Mutations at the interface between an antibody Fv and a DRTGG domain

The starting design is an antibody Fv modelled against a DRTGG domain-containing protein from Bacillota. Its heavy chain lays several arginines across an acidic surface of loops and helices, while its light chain rests nonpolar side chains on a neighbouring helical patch.

Starting design: VH: EVQLVQSGAEVKKPGESLKISCKGSGYSLDTQRIGWVRQMPGKGLEWMGMILPGDGDTRYSPSFQGQVTISADKSITTAYLQWSSLKASDTAMYYCARLRVRRPDRGQPPWGQGTLVTVSS VL: DIVMTQTPLSSPVTLGQPASISCRSSQSLFVLFGINYLSWLQQRPGQPPRLLIYKNSYRVSGVPDRFSGSGAGTDFTLKISRVEAEDVGVYYCMQHIDSTVTFGGGTKVEIK

Target: MLVKEVIDLLNAREIYIANKDVYDKNYDKAFASDLMSDALALLKDESDEILFITGLANVQSLRTAEVLDIDTILFVRGKPLDMSIVDMAKDLEINLFQTDATMFEACGKLYEAGMRR

Backbone model:
């Protein structure tokens, strides 16, 4: 599934784009969690491109993405992001998107559209 | 595929200025940090600093702060390393490199071929 | 201001025998969940450095499996299980915690 399709499906906003190549990437797999220790346990050896979905717009979410080599985070529930999080995403070269959808709505729509895991 | 091509070798005298270049190929280079690394003859690697070419955000190693200028021109995807007044101790090989690695990169993060700078009377 | 100390400075090795290179950092390189921001580079004679191992234990794609990294915190080891002629060169550890980078002093691997 292309990021453009994710944006359209979820009415997502572009918060920060570290690499415009993201628009040409295909994400067949997604992982949604607010528990970063579970993301690390389940994705540590994952080699596929993962769309990371979380409601936690904080330092831990960005550090977790960094250590997992995840380059794109979709934040749910539409909360404003602190500029410090955007500055950190810039340092880590991580793309940030945001949707007003809840985690359940976002995951449900993405799963129905073919996204798995 | 991202490649980094550096400007050619330089022979200079002490006190002269110099600006060497690192030209990238690839769309994403303006949003990827490029680092500069010095290697003095027969010595190890030293990180000098890095730049994000898209907005010019520059970080220097404490040892090189105020000693060199790192800059970029995003319109031609080129990073620069510059001295206002060269010293004989600046004689070294200079590399530009992408020092961050992501698993999706599938291969080696790019290093330039190096620019040999020789400063002698 | 993290200092990286490598030992040995030189490691002459018989072809086909193992080599082991130690790197110590002045501060812990641990970030989160057992991940350490330490990398290993190889510089063959007359070539730019190339990355072998990142985040201490992840081998870069295309790097032979005879290269492995281990350790945690402040103490790290690069092992070459069977040294081949193409492995001659200088090996560097590199820390990349936060927004800084520091290299170790290098270890020369050569065939004796």
């Amino acid at each position: 599934m292309l990021v453009k399709e994710v944006i359209d499906l979820l009415n997502a906003r572009e918060i920060y784009i570290a690499n415009k190549d993201v628009y040409d990437k295909n994400y067949d797999k997604a992982f949604a969690s607010d528990l970063m220790s579970d993301a690390l346990a389940l994705l540590k050896d994952e080699s596929d491109e993962i769309l990371f979905i979380t409601g936690l717009a904080n330092v831990q979410s960005l550090r977790t993405a960094e250590v997992l080599d995840i380059d794109t985070i979709l934040f749910v529930r539409g909360k404003p992001l602190d500029m410090s999080i955007v500055d950190m995403a810039k340092d880590l070269e991580i793309n940030l998107f945001q949707t007003d959808a809840t985690m359940f709505e976002a995951c449900g729509k993405l799963y129905e559209a073919g996204m798995r895991r | 595929e991202v490649q980094l091509v550096q400007s050619g070798a330089e022979v200079k005298k002490p006190g002269e200025s110099l600006k060497i270049s690192c030209k990238g190929s690839g769309y994403s280079l303006d949003t990827q940090r490029i680092g500069w690394v010095r290697q003095m003859p027969g010595k190890g690697l030293e990180w000098m600093g890095m730049i994000l070419p898209g907005d010019g955000d520059t970080r220097y190693s404490p040892s090189f702060q105020g000693q060199v200028t790192i800059s970029a021109d995003k319109s031609i995807t080129t990073a620069y390393l510059q001295w206002s007044s060269l010293k004989a101790s600046d004689t070294a090989m200079y590399y530009c490199a992408r020092l961050r690695v992501r698993r999706p990169d599938r291969g080696q993060p790019p290093w330039g071929q190096g620019t040999l700078v020789t400063v002698s009377s | 201001d993290i200092v990286m100390t490598q030992t040995p400075l030189s490691s002459p090795v018989t072809l086909g025998q193992p080599a082991s290179i130690s790197c110590r950092s002045s501060q812990s390189l641990f970030v989160l969940f057992g991940i350490n921001y330490l990398s290993w580079l190889q510089q063959r004679p007359g070539q730019p450095p190339r990355l072998l191992i990142y985040k201490n234990s992840y081998r870069v794609s295309g790097v032979p499996d005879r290269f492995s990294g281990s350790g945690a915190g402040t103490d790290f080891t690069l092992k070459i299980s069977r040294v081949e002629a193409e492995d001659v060169g200088v090996y560097y550890c590199m820390q990349h915690i936060d927004s800084t980078v520091t290299f170790g002093g290098g270890t020369k691997v050569e065939i004796k």

Structures and outcomes alike are computed, so the effect of each mutation is inferred from prediction and has not been measured. Binder residues carry the prefix H: or L:, target residues carry none, and numbering runs sequentially along each chain, not by an antibody scheme.

In the heavy chain, H:R33 and H:R59 form salt bridges with D91, H:R98 with E93, H:R100 with E66, and H:D55 with K90. H:R102 and H:R103 hydrogen-bond to the target's backbone. In the light chain, L:L32 lies against R63, L:F33 against S37 and L40, and L:I35 against V67, while L:K55 pairs with D69. This design is the first running best.

Swapped into the running best, P to E at position H:104 is predicted to impair binding. The proline, in CDR-H3, has no lasting contact with the target, and the candidate cannot be placed reliably. Glutamate may be repelled by the nearby E49 and D69, or the loop may lose useful rigidity.

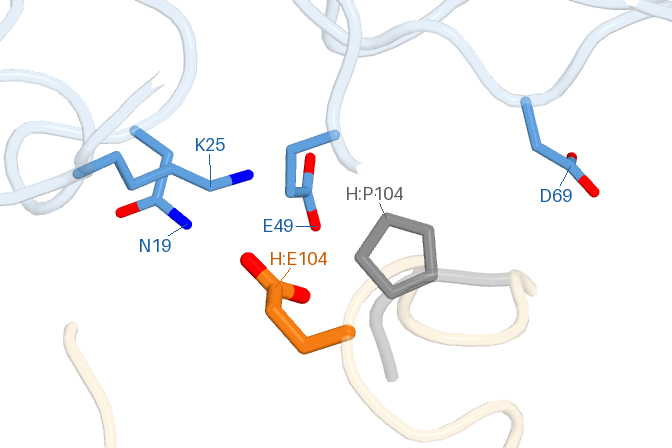
P to E at position H:104, with the old side chain in gray, the new one in orange and target residues N19, K25, E49 and D69 in blue. Only one of the repeated predictions is pictured each time, with dashes for its possible hydrogen bonds; the description keeps to bonds found in a majority of the models.

If D to N at position H:57 is applied, binding is expected to stay about level. The CDR-H2 aspartate touches K90 but sits close to the like charge of D91, whereas asparagine keeps no steady contact. Elsewhere, H:R106 gains a salt bridge with E49 and L:S99 a hydrogen bond to D91. Gains and losses may cancel, and the mutation is not kept.

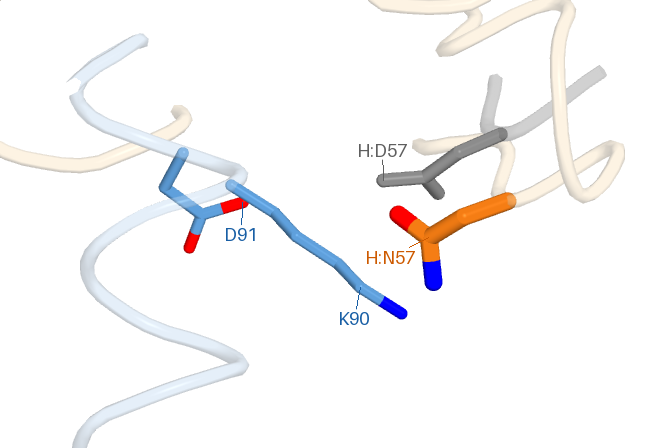
D to N at position H:57, with target residues K90 and D91.

In the candidate with Q to R at position H:32, R to L at H:100, R to K at H:102 and R to Y at H:103, predicted recognition of the target is poorer. H:Q32 only grazes N19 and E93, but the three CDR-H3 arginines supply the E66 salt bridge and hydrogen bonds to the backbone of E46, I70 and D91 to E93. Losing their guanidinium groups is a plausible cause, though the new arrangement is uncertain and no mutation is isolated.

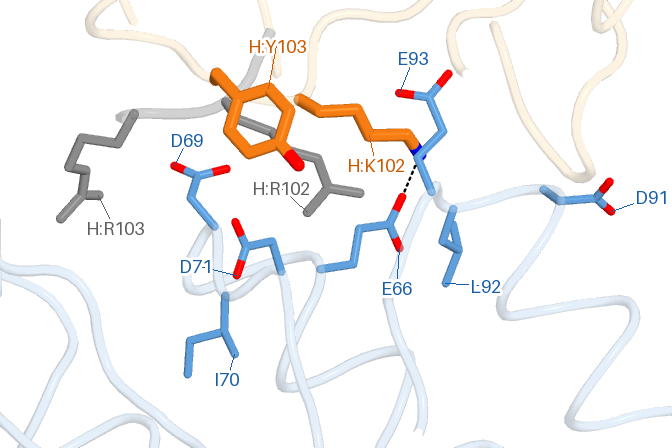
R to K at position H:102 and R to Y at H:103, with target residues including D69, I70, D71, L92 and E93.

Together, T to Y at position H:31, Q to N at H:32 and Y to N at L:58 probably impair modelled binding. H:T31 in CDR-H1 rests on A18 and hydrogen-bonds to its backbone, while H:Q32 and L:Y58 are peripheral. Tyrosine may be too long to reproduce that bond, but no dependable structure emerges to confirm it.

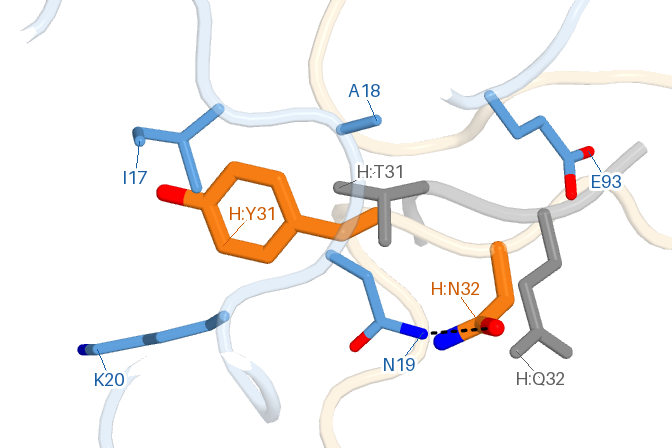
T to Y at position H:31 and Q to N at H:32, with target residues I17, A18, N19, K20 and E93.

With R to F at position H:98, I to L at L:35 and Y to F at L:58, predicted binding weakens. Phenylalanine cannot replace the salt bridge from H:R98 to E93, and leucine may fit V67 differently, while L:Y58 in CDR-L2 merely brushes K44 and D45. The candidate's placement is unresolved, and the loss cannot be apportioned.

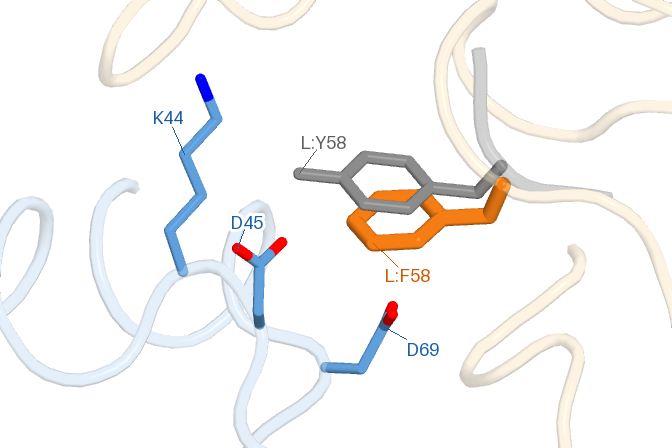
Y to F at position L:58, with the candidate laid onto the earlier design's pose beside target residues K44, D45 and D69.

Introduced alone into the running best, T to A at position H:31 is predicted to impair binding. The new contacts are uncertain, but alanine lacks the hydroxyl that bonds to the A18 backbone and offers less surface for packing. This suggests that the small polar contact matters in the starting design.

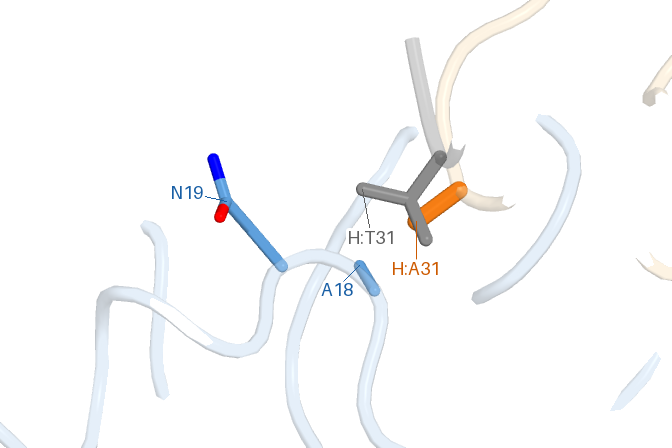
T to A at position H:31, with target residues A18 and N19.

If R to N at position H:33 is applied, binding is expected to rise. This CDR-H1 position gives up its salt bridge with D91, and the asparagine lies against E93 and hydrogen-bonds to it. Nearby, H:P53 meets E93, H:G54 forms a backbone hydrogen bond with A18, and H:T31 shifts its packing from A18 to D21. The close approach of H:D57 to D91 disappears, as does the bond from L:K55 to the E66 backbone. The shorter side chain may let the heavy-chain loops settle more comfortably. This candidate becomes the running best.

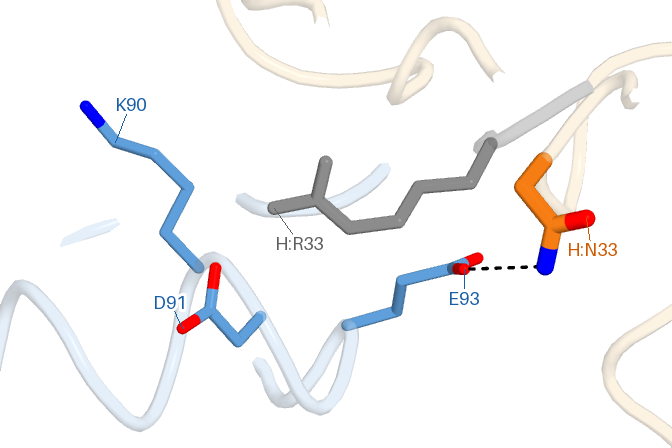
R to N at position H:33, with target residues K90, D91 and E93.

In the candidate with P to I at position H:53, R to A at H:103 and S to N at L:99, modelled recognition is poorer. In the running best, H:P53 touches E93, H:R103 now forms a salt bridge with E49, and L:S99 touches D91. Alanine necessarily forfeits the salt bridge, but without a trustworthy structure the other mutations remain suspects too.

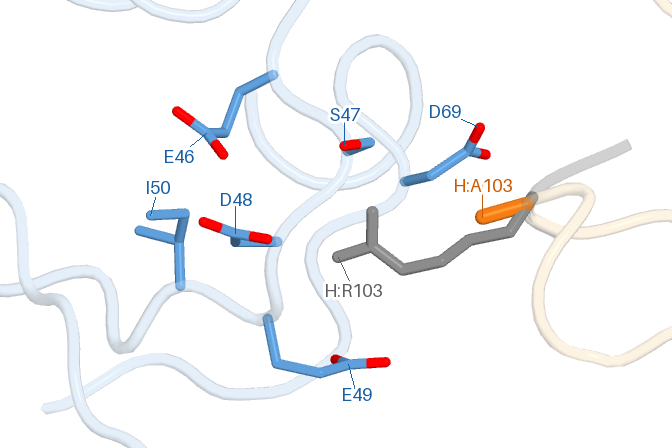
R to A at position H:103, with target residues E46 to I50 and D69.

S to L at position L:99 is predicted to impair binding severely. The serine sits in CDR-L3 against D91, and the leucine candidate finds no well-defined position on the target. A likely explanation is that a bulky nonpolar group screens the carboxylate from water without offering a hydrogen bond in return.

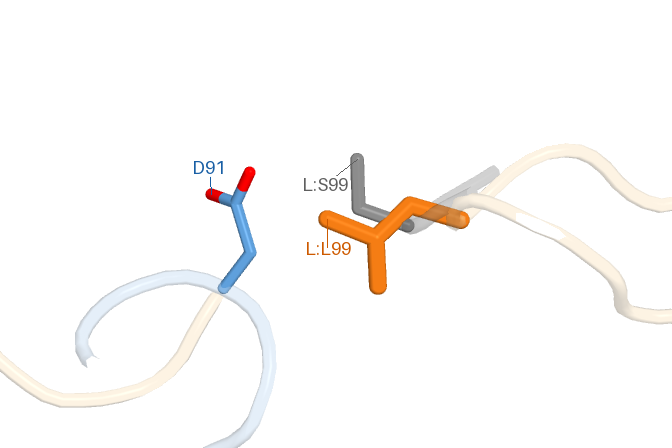
S to L at position L:99, with target residue D91.

With P to R at position H:53, P to R at H:104 and Y to M at L:37, predicted binding improves greatly. Where proline scarcely reaches D69, H:R104 hydrogen-bonds to the backbone of E46, D48, L68 and D69 and lies along D48 and E49. A long, positive donor suits these carbonyls and their acidic surroundings, consistent with the earlier result for glutamate. H:R53 makes no lasting contact, and L:M37 stays against E66 without the tyrosine's hydrogen bond.

Elsewhere, H:N33 trades its hydrogen bond to E93 for one to the K90 backbone, H:S28 bonds to D21 and H:D55 meets Y16, while the contacts of H:T31 with D21 and H:G54 with A18 lapse. H:R104 shows the most visible change, but its share of the gain is not isolated. All three mutations pass into the running best.

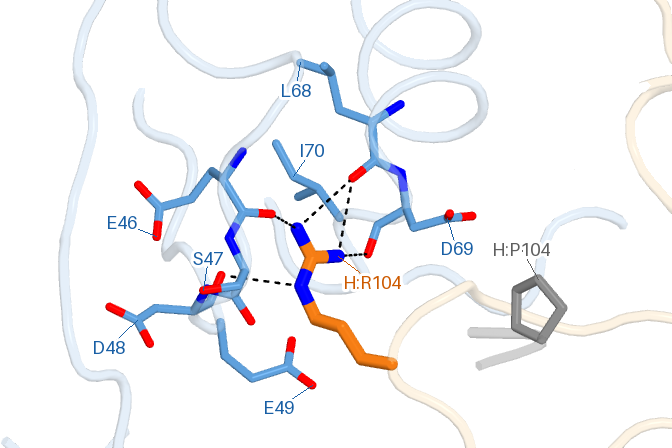
P to R at position H:104, with the old binder laid onto the new pose beside target residues E46 to E49 and L68 to I70.

Swapped into the running best, S to R at position L:99 leaves computed binding essentially unaltered. Serine now only skims D91, whereas arginine forms a salt bridge with it, perhaps offset by the cost of desolvating and ordering a long side chain. Its tolerance suggests that leucine's difficulty is more than size, although the backgrounds differ. Serine is retained.

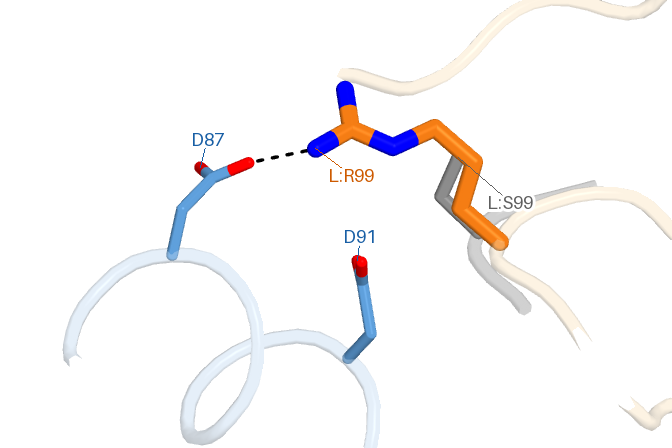
S to R at position L:99, with target residues D87 and D91.

If N to E at position H:33, M to A at L:37 and I to E at L:97 are applied, binding is expected to fall sharply. No reliable complex is obtained, so any explanation rests on the old contacts. H:E33 would bring negative charge beside E93, and L:A37 would reduce packing against E66. L:I97 bonds to R63 through its backbone, which says little about glutamate there.

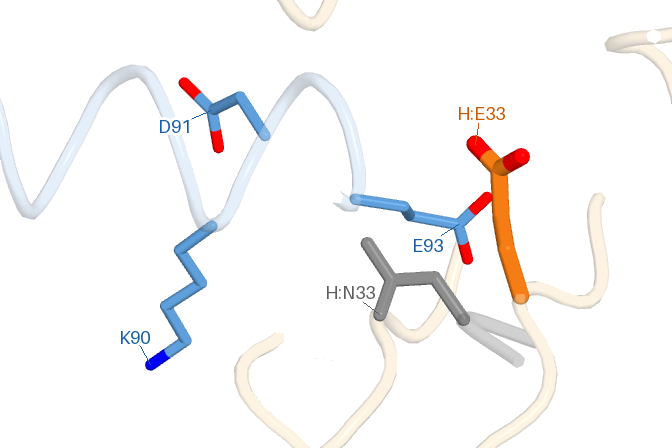
N to E at position H:33, with target residues K90, D91 and E93.

In the candidate with R to G at position H:104, V to A at L:31, I to V at L:35 and V to Y at L:101, predicted recognition is poorer. Glycine loses the arginine's whole network, and L:A31 barely reaches V67, where valine rests on both R63 and V67. L:V35 still meets V67, and neither residue at L:101 engages the target. L:F33 gains contact with S37, but the hydrogen bonds from H:S28 to D21 and H:R100 to D91 disappear. The truncations at H:104 and L:31 are plausible causes, though not separable.

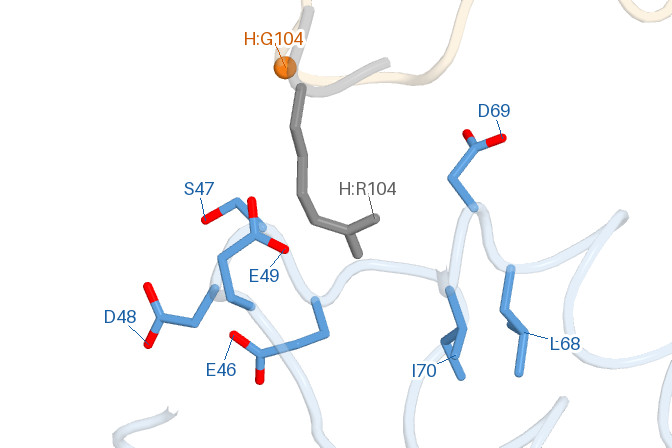
R to G at position H:104, with target residues E46 to E49 and L68 to I70.

Together, L to I at position H:52, I to V at L:35, I to L at L:97 and D to Q at L:98 probably improve modelled binding. Like their predecessors, H:I52 lies against K90, L:V35 against V67, and L:L97 bonds through its backbone to R63. Neither aspartate nor glutamine at L:98 holds a contact in this background. L:S99 gains a hydrogen bond to D91, while H:S28 loses its bond to D21 and H:D55 leaves Y16. These contacts do not clearly explain the gain. All four mutations are kept.

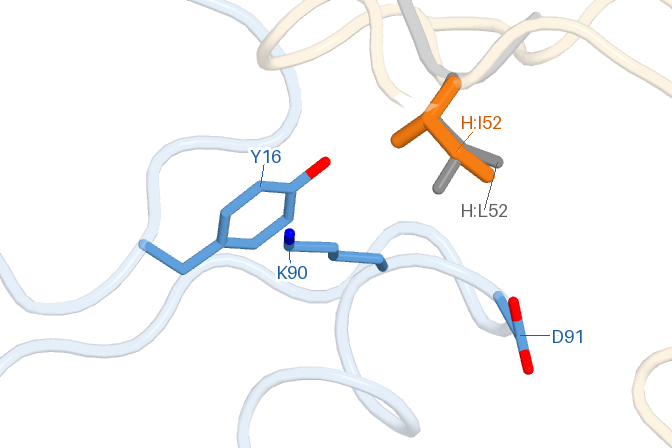
L to I at position H:52, with target residues Y16, K90 and D91.

This candidate is the best overall, with a confidently modelled interface and predicted binding far better than at the start. It carries H:N33, H:I52, H:R53, H:R104, L:V35, L:M37, L:L97 and L:Q98.

Final design: VH: EVQLVQSGAEVKKPGESLKISCKGSGYSLDTQNIGWVRQMPGKGLEWMGMIIRGDGDTRYSPSFQGQVTISADKSITTAYLQWSSLKASDTAMYYCARLRVRRRDRGQPPWGQGTLVTVSS VL: DIVMTQTPLSSPVTLGQPASISCRSSQSLFVLFGVNMLSWLQQRPGQPPRLLIYKNSYRVSGVPDRFSGSGAGTDFTLKISRVEAEDVGVYYCMQHLQSTVTFGGGTKVEIK

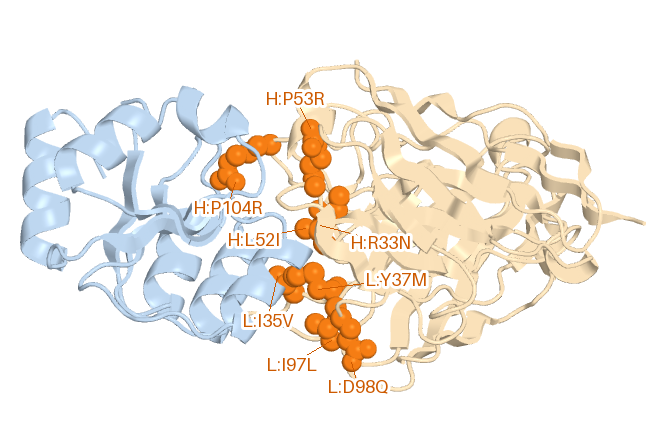
The final complex, with the target in pale blue, the binder in pale orange and side chains that differ from the start as orange spheres.

Against this target, the predictions favor an arginine-rich CDR-H3: H:R100 at E66, and H:R102, H:R103 and H:R104 donating hydrogen bonds to the backbone in and around the acidic loops. Complementary charges surround it, with H:R59 at D87 and D91, L:K55 at D69, and H:D55 and H:D57 at K90. They also favor a compact, neutral, polar residue at H:33, and nonpolar side chains at L:31, L:32, L:33 and L:35 over L40, R63 and V67. They disfavor glutamate at H:104, leucine at L:99 beside D91 and, at least in the starting design, alanine at H:31. Combinations that strip arginines from CDR-H3 or add acid beside E93 also fare poorly. An extra salt bridge does not by itself secure a predicted gain, so a charged side chain should suit its site in reach and shape as well as in sign.